Researcher: The target is a transposase family protein from an unclassified Spiroplasma.

Target sequence: MTYFELKDKSDQYFRKIVGINKLVFNEILNILLEHQKLKTTIGGRPYKMSIEDRLVMSLRYLYENRTYHSIGAEYGMVDTTALRNIRSIEDILIKNNKFNNLTNKNIFLKRRIKK

Starting minibinder: ESLEEFKKRIVEKYGKLVSALPTRNPDYYVAVYKEKGQYVMSLYEGDELQFQLGSNDRELMERLAKAMAEQ

A model of the two together, with the target as the first chain:
């Protein structure tokens, strides 16, 4: 399910899918967008998913306690690609010193070494 | 569970409570507390943790807690 499909749904519907309400989601999104503006020098391969959609997928991954394989299949990608997209969001939030971890539903995530 | 009972449980579990808020849904409470050198914002349904974020930025965590309570 994409950000475009969700952005016009009710706050209650949005929270049931994503795990947080639109206000919290938009605050996180603004942090990501600001970081994207500051780091506009393109190094490496661009992401096919928008930053909005990567955030939705990342939050659903945490909220639904999914595997990379499972959430990746839903979004039409293999597990390593899903991991890369989710890690891109985690890296921005953690490196920007705005968040030390990101957890949902008794899931406590700390910064992980890449594998 | 009342807000005061929730606050006591968070203080007992984590030690240093910064703030706690009810949400529009009476089944949920939001807390901000300090844990191991960071500020954590957590959403609870009863004693079940639903969502949490951690940051060194206290004002950000309190802002997100207020936004979370608006649902």
């Amino acid at each position: 399910m994409t950000y475009f499909e969700l952005k016009d749904k009710s706050d209650q519907y949005f929270r049931k899918i994503v795990g947080i309400n639109k206000l919290v989601f938009n605050e996180i999104l603004n942090i990501l967008l600001e970081h994207q503006k500051l780091k506009t020098t393109i190094g490496g391969r661009p992401y096919k998913m928008s930053i909005e959609d990567r955030l939705v997928m990342s939050l659903r991954y945490l909220y639904e306690n999914r595997t990379y394989h499972s959430i990746g299949a839903e979004y039409g990608m293999v597990d390593t690609t899903a991991l890369r997209n989710i890690r891109s969001i985690e890296d921005i939030l953690i490196k920007n010193n705005k968040f030390n971890n990101l957890t949902n539903k008794n899931i406590f995530l700390k910064r992980r070494i890449k594998k | 569970e009342s807000l005061e009972e929730f606050k006591k449980r968070i203080v007992e579990k984590y030690g240093k409570l910064v703030s706690a808020l009810p949400t529009r849904n009476p089944d949920y409470y939001v807390a901000v507390y300090k844990e191991k050198g960071q500020y954590v914002m957590s959403l609870y349904e009863g004693d079940e943790l639903q969502f949490q974020l951690g940051s060194n930025d206290r004002e950000l965590m309190e802002r997100l807690a207020k936004a979370m309570a608006e649902q």

Modeller: Every structure and outcome here comes from prediction rather than measurement.

Researcher: Does Leu43→Glu in the binder weaken predicted binding?

Modeller: No, it looks unaffected. On strand 3, Leu43 only grazes target Arg15, and glutamate finds no steady partner. The pose shifts and binder Asp57 loses its salt bridge to target Lys98. The start remains the working design.

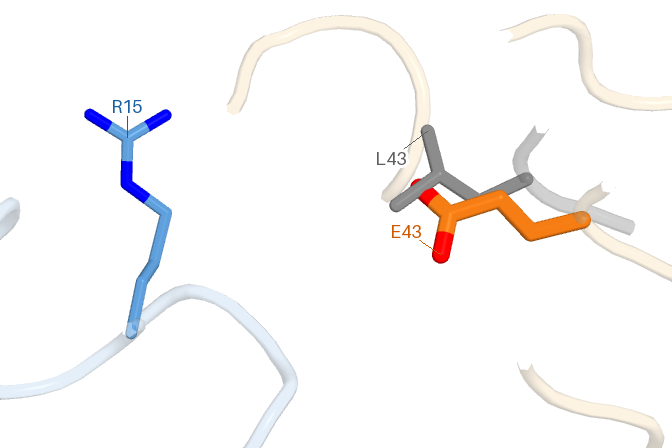
Leu43→Glu near target Arg15, with the old side chain gray, the new one orange and target residues blue. Dashes in these pictures mark polar contacts in a single prediction; the description keeps to bonds found in a majority of the models.

Researcher: Is binding predicted to improve with Ser55→Leu and Gln71→Leu together?

Modeller: No, it worsens. Ser55, on strand 4, hydrogen-bonds to target Lys98's backbone, and terminal Gln71 to target Arg15. Leucine side chains can make neither bond, but the variant has no reliable pose, and neither mutation can be blamed alone.

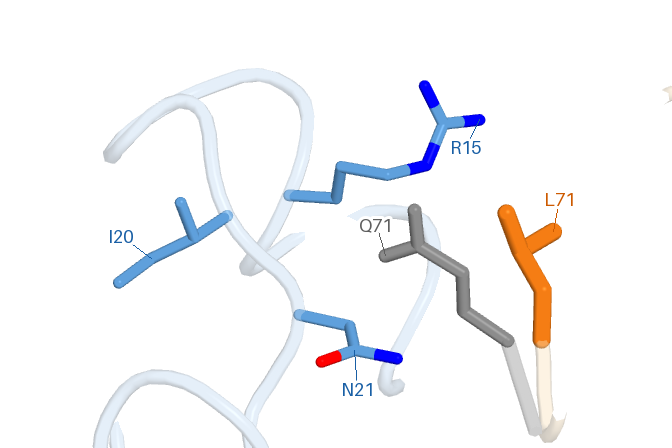
Gln71→Leu near target Arg15, Ile20 and Asn21.

Researcher: Can the Gln52→Arg variant out-bind the working design in the model?

Modeller: No, it ties and is dropped. This strand 4 residue trades packing against target Phe108 for Asn106 and Ile107, while binder Asp57 loses its salt bridge.

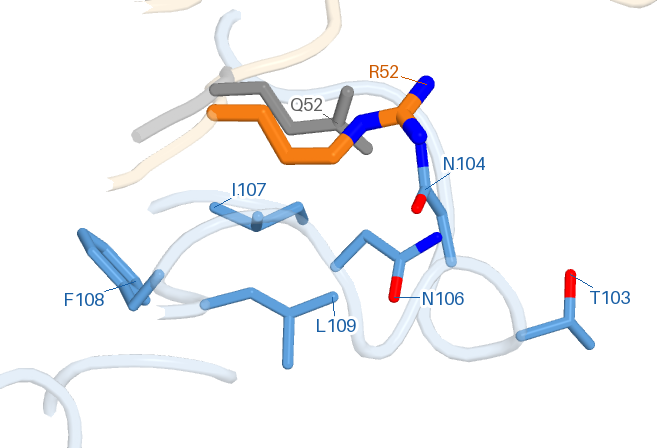
Gln52→Arg beside target Asn106, Ile107 and Phe108.

Researcher: True or false: the Gln50→Asp variant and the working design are predicted to bind about equally?

Modeller: False; the variant is predicted to bind better and becomes the working design. Gln50, on strand 4, has no steady partner. Aspartate hydrogen-bonds to target Tyr63 and forms a salt bridge with target Arg112, so a short, negative side chain seems to suit this spot.

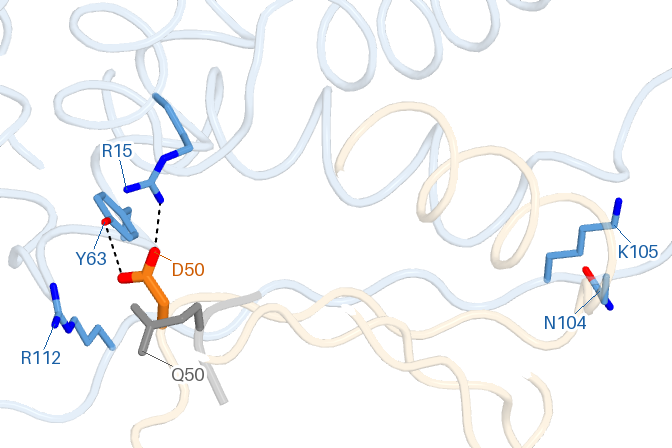
Gln50→Asp with target Tyr63 and Arg112.

Researcher: Does Gln38→Leu weaken modelled binding?

Modeller: No, it looks unchanged, so Gln38 stays. On strand 3, glutamine skims target Asn106 and Phe108. Leucine rests against that phenylalanine, a hydrophobic contact that apparently adds little.

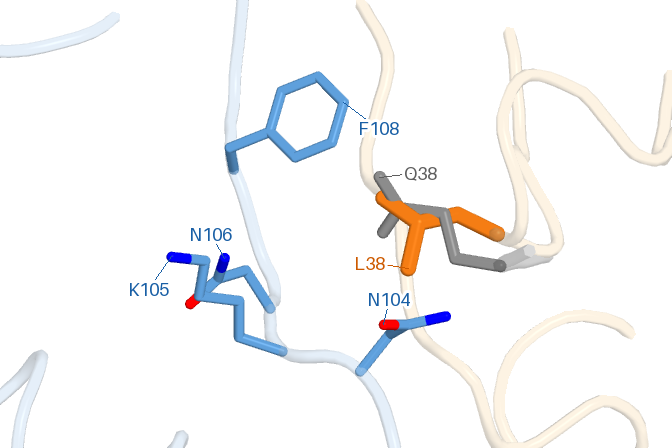
Gln38→Leu near target Asn106 and Phe108.

Researcher: Is the binder expected to bind better with Ser55→Tyr?

Modeller: No, far worse. Ser55 now only brushes target Asn106 and Ile107, yet tyrosine leaves no dependable pose. Those light contacts don't explain the loss; the ring may lack room.

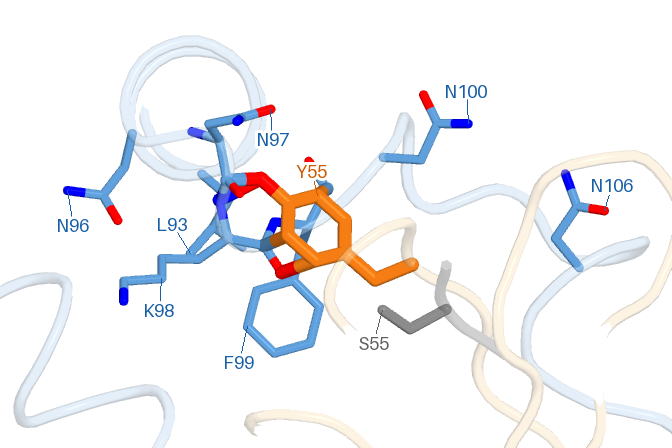
Ser55→Tyr near target Lys98, Phe99 and Asn100.

Researcher: Can Met68→Phe beat the working design's predicted binding?

Modeller: No, it falls far short. Met68, on helix 2, nestles among target Arg15, Ile20, Asn21 and Val24. With phenylalanine the binder cannot be placed confidently, perhaps because a rigid ring cannot follow methionine's flexible path.

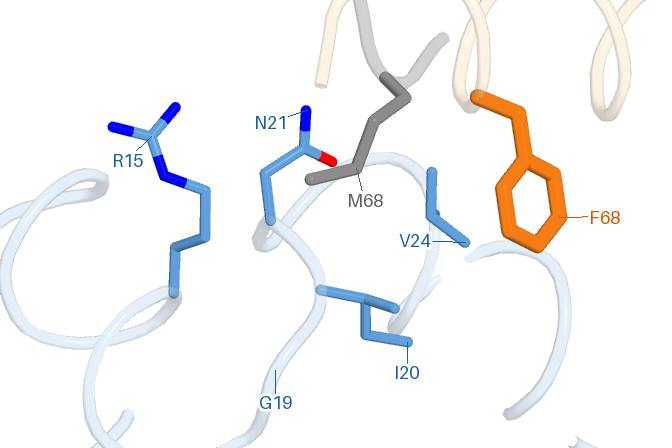
Met68→Phe among target Arg15, Ile20, Asn21 and Val24.

Researcher: True or false: Ala67→Trp leaves computed binding about the same?

Modeller: False; computed binding is far worse. Ala67, on helix 2, touches target Leu23, and its backbone hydrogen-bonds to target Asn21. Tryptophan yields no trustworthy pose, so its double ring is probably too bulky.

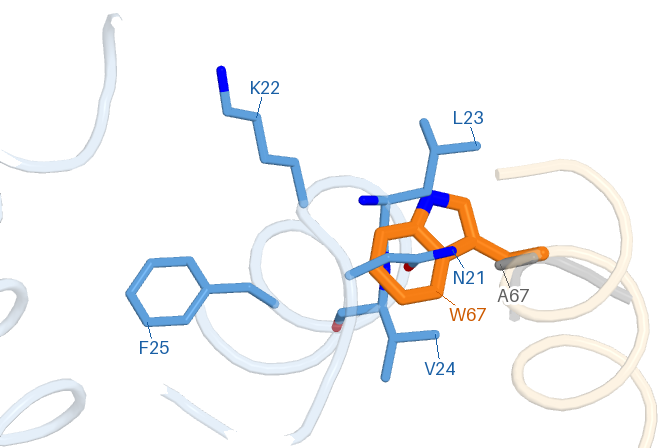
Ala67→Trp laid onto the earlier design's pose, near target Asn21, Leu23 and Val24.

Researcher: Does Leu64→Val weaken predicted binding?

Modeller: Yes, greatly. Leu64, on helix 2, lies against target Glu27, and valine leaves the pose uncertain. Shorter and branched near the backbone, valine may lose reach and suit the helix less well.

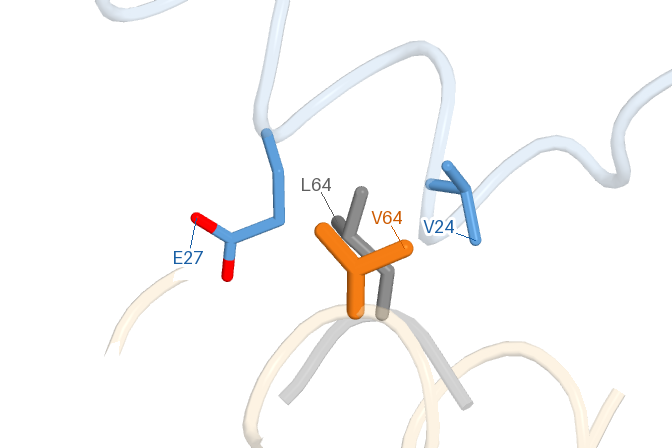
Leu64→Val beside target Val24 and Glu27.

Researcher: Does the modelled binder bind better with Gln71→Arg?

Modeller: No, about the same, so Gln71 stays. Both residues touch target Asp11, Asn21 and Leu23, and arginine adds a salt bridge to that aspartate. Binder Gln38 also gains a hydrogen bond to target Asn100. The contacts don't explain the tie.

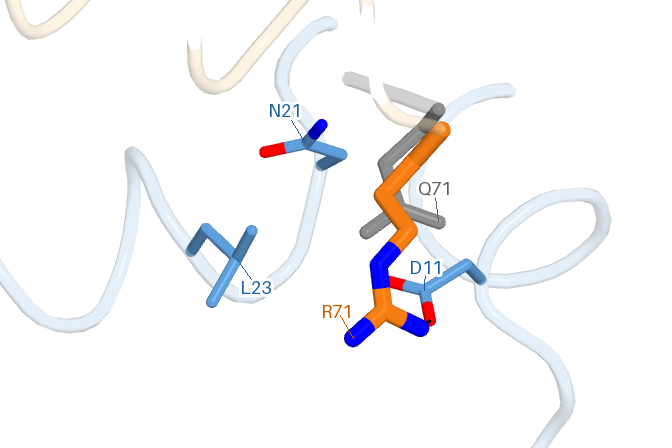
Gln71→Arg with target Asp11, Asn21 and Leu23.

Researcher: Can Gly54→Ala with Asp57→Asn out-bind the working design?

Modeller: No, it is predicted to fall short. Gly54, on strand 4, makes backbone-to-backbone hydrogen bonds with target Ile107 and Phe108, which alanine loses. Loop residue 57, previously without a steady partner, just grazes target Asn97 and Asn100, and binder Asp50 loses its bond to target Tyr63. The added methyl may disturb backbone pairing, though neither mutation is isolated.

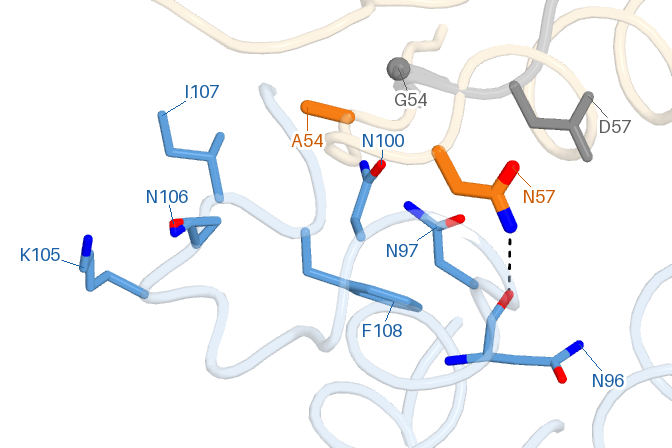
Gly54→Ala and Asp57→Asn near target Asn97, Asn100, Ile107 and Phe108.

Researcher: True or false: Gln52→Arg with Met68→Gln roughly matches the working design in predicted binding?

Modeller: False; predicted binding is far better, and both mutations carry forward. Arg52 gives up Gln52's backbone bond and packing with target Lys110. Gln68 keeps methionine's contacts with target Ile20, Asn21 and Val24 and adds a hydrogen bond to that asparagine's backbone. Target Arg15 now meets binder Leu43 instead of residue 68, and binder Asp50 settles against target Tyr63. The new bond may help, but this round cannot divide the credit.

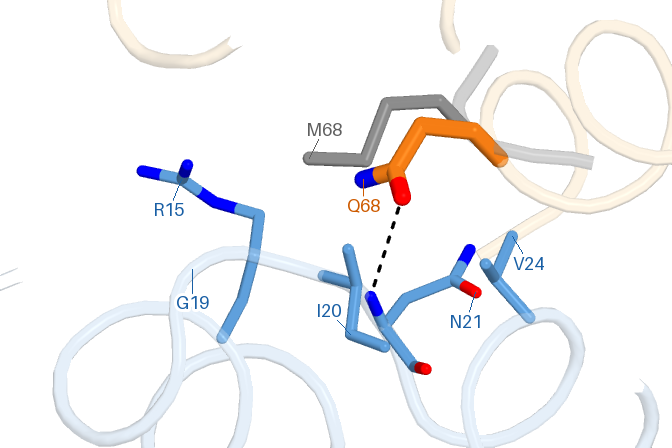
Met68→Gln among target Ile20, Asn21 and Val24.

Researcher: Do Val40→Phe and Ser55→Glu together weaken computed binding?

Modeller: Yes, severely. Neither Val40, on strand 3, nor Ser55 has a steady target contact now, yet the variant has no reliable pose. Lost contacts don't explain it; added bulk or charge might.

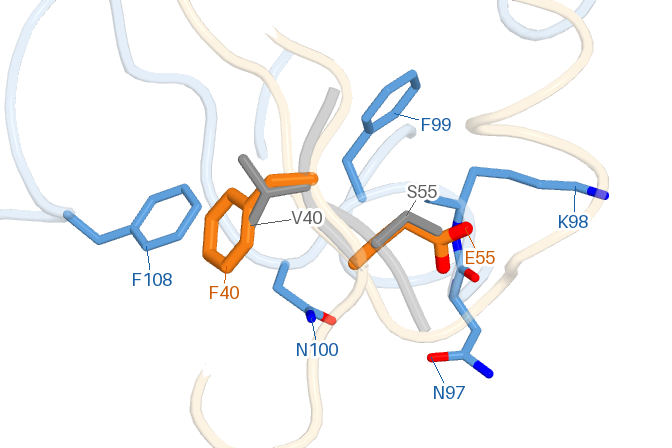
Ser55→Glu and Val40→Phe laid onto the earlier design's pose, near target Lys98, Phe99 and Phe108.

Researcher: Is binding predicted to be better with Ala67→Leu?

Modeller: Yes, better, and Leu67 joins the working design. It keeps alanine's backbone bond to target Asn21 and contact with target Leu23, and also reaches target Glu27. Leucine seems to fill space that alanine leaves empty and tryptophan overfills.

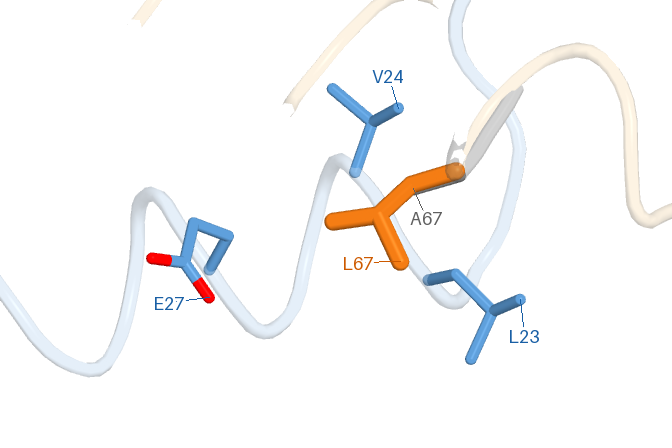
Ala67→Leu beside target Leu23, Val24 and Glu27.

Researcher: Can the Glu48→Asp variant out-bind the working design?

Modeller: No, the prediction is a tie, so Glu48 stays. On strand 4, glutamate skims target Ile113, while aspartate skims target Lys114 and Lys115. With the charge preserved and contact so light, probably little is at stake.

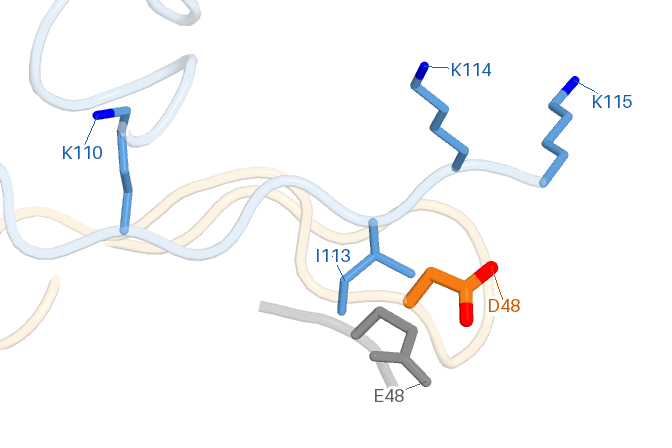
Glu48→Asp near target Ile113, Lys114 and Lys115.

Researcher: True or false: modelled binding is about equal with and without Phe51→Gln?

Modeller: False; the variant is predicted to bind far worse. Phe51, on strand 4, sits against target Gly19, Ile20, Tyr63 and Phe108. Polar glutamine gives no convincing pose, presumably because it cannot replace the ring in this largely hydrophobic patch.

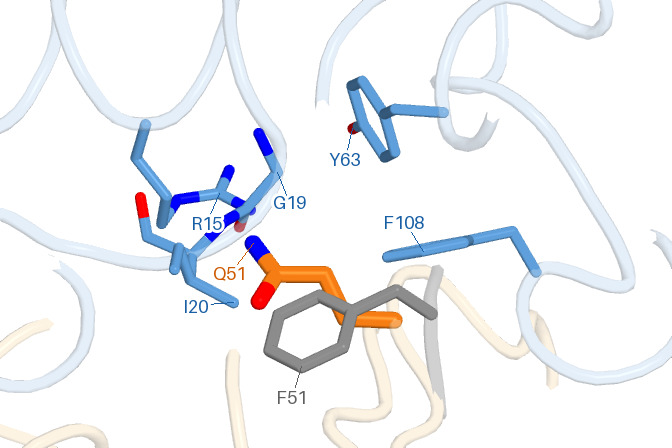
Phe51→Gln laid onto the earlier design's pose, among target Gly19, Ile20, Tyr63 and Phe108.

Researcher: Does the reversal Arg52→Gln weaken predicted binding?

Modeller: No, it looks unaffected, and Arg52 stays. Arginine now hydrogen-bonds to target Asn106's backbone and touches target Leu109, whereas glutamine leans on target Lys110. Their interchangeability suggests that Met68→Gln supplies most of the earlier pair's gain.

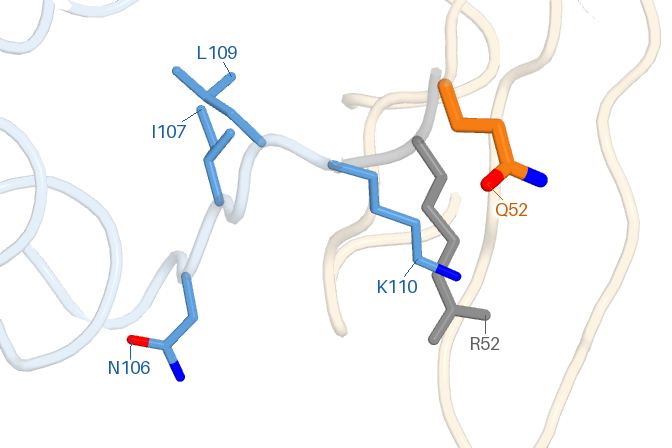
Arg52→Gln near target Asn106, Leu109 and Lys110.

Researcher: Is the binder expected to bind better with Gln68→Val?

Modeller: No, far worse. Gln68 fits against target Ile20 and Val24 and hydrogen-bonds with target Asn21; valine leaves the pose unresolved. Since phenylalanine also fares badly, the site seems to need a long, flexible side chain unbranched near the backbone.

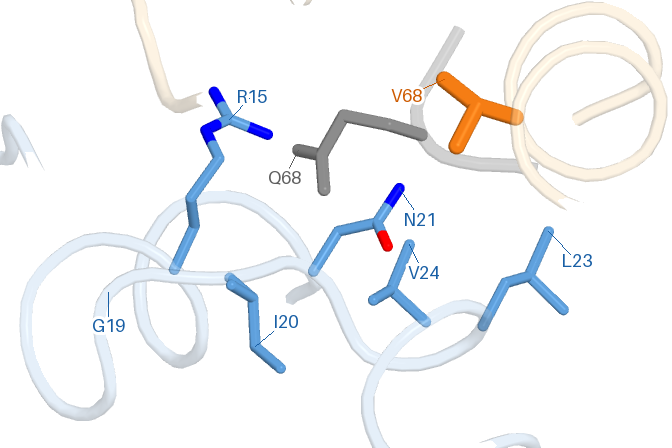
Gln68→Val among target Ile20, Asn21 and Val24.

Researcher: Which design comes out best overall?

Modeller: The one carrying Gln50→Asp, Gln52→Arg, Ala67→Leu and Met68→Gln. It has a confidently modelled interface and is predicted to bind far better than the start.

Final sequence: ESLEEFKKRIVEKYGKLVSALPTRNPDYYVAVYKEKGQYVMSLYEGDELDFRLGSNDRELMERLAKLQAEQ

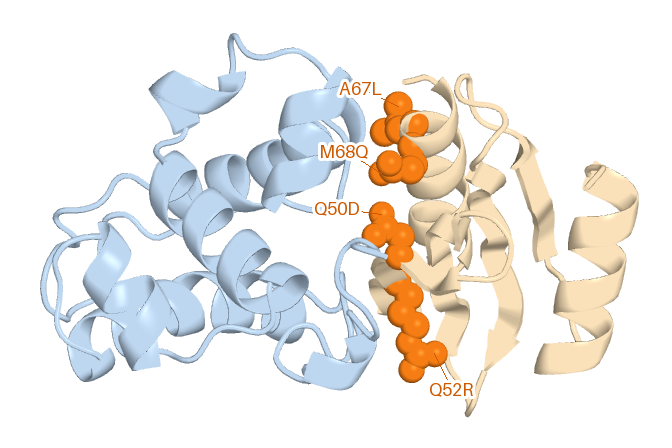
The whole final complex, with the target pale blue, the binder pale orange and side chains that differ from the start as orange spheres.

Researcher: What does this target want from a binder?

Modeller: The predictions favor an interface carried by the binder's strand 4 and helix 2. On the strand, they favor aspartate at 50, bonding to target Tyr63, and phenylalanine at 51, against target Ile20 and Phe108. Small residues seem safest at 54 and 55, which finally bond to target Asn100 and Lys98, though the evidence for glycine at 54 comes from a paired mutation.

On the helix, they favor leucines at 64 and 67, covering target Leu23, Val24 and Glu27, and glutamine at 68, reaching target Asn21's backbone.

They disfavor tyrosine at binder position 55, tryptophan at 67, phenylalanine at 68, valine at 64 or 68, and glutamine at 51. Single mutations at 38, 43, 48, 52 and 71 change little, even with an added salt bridge, so side-chain fit at the central positions appears to matter most.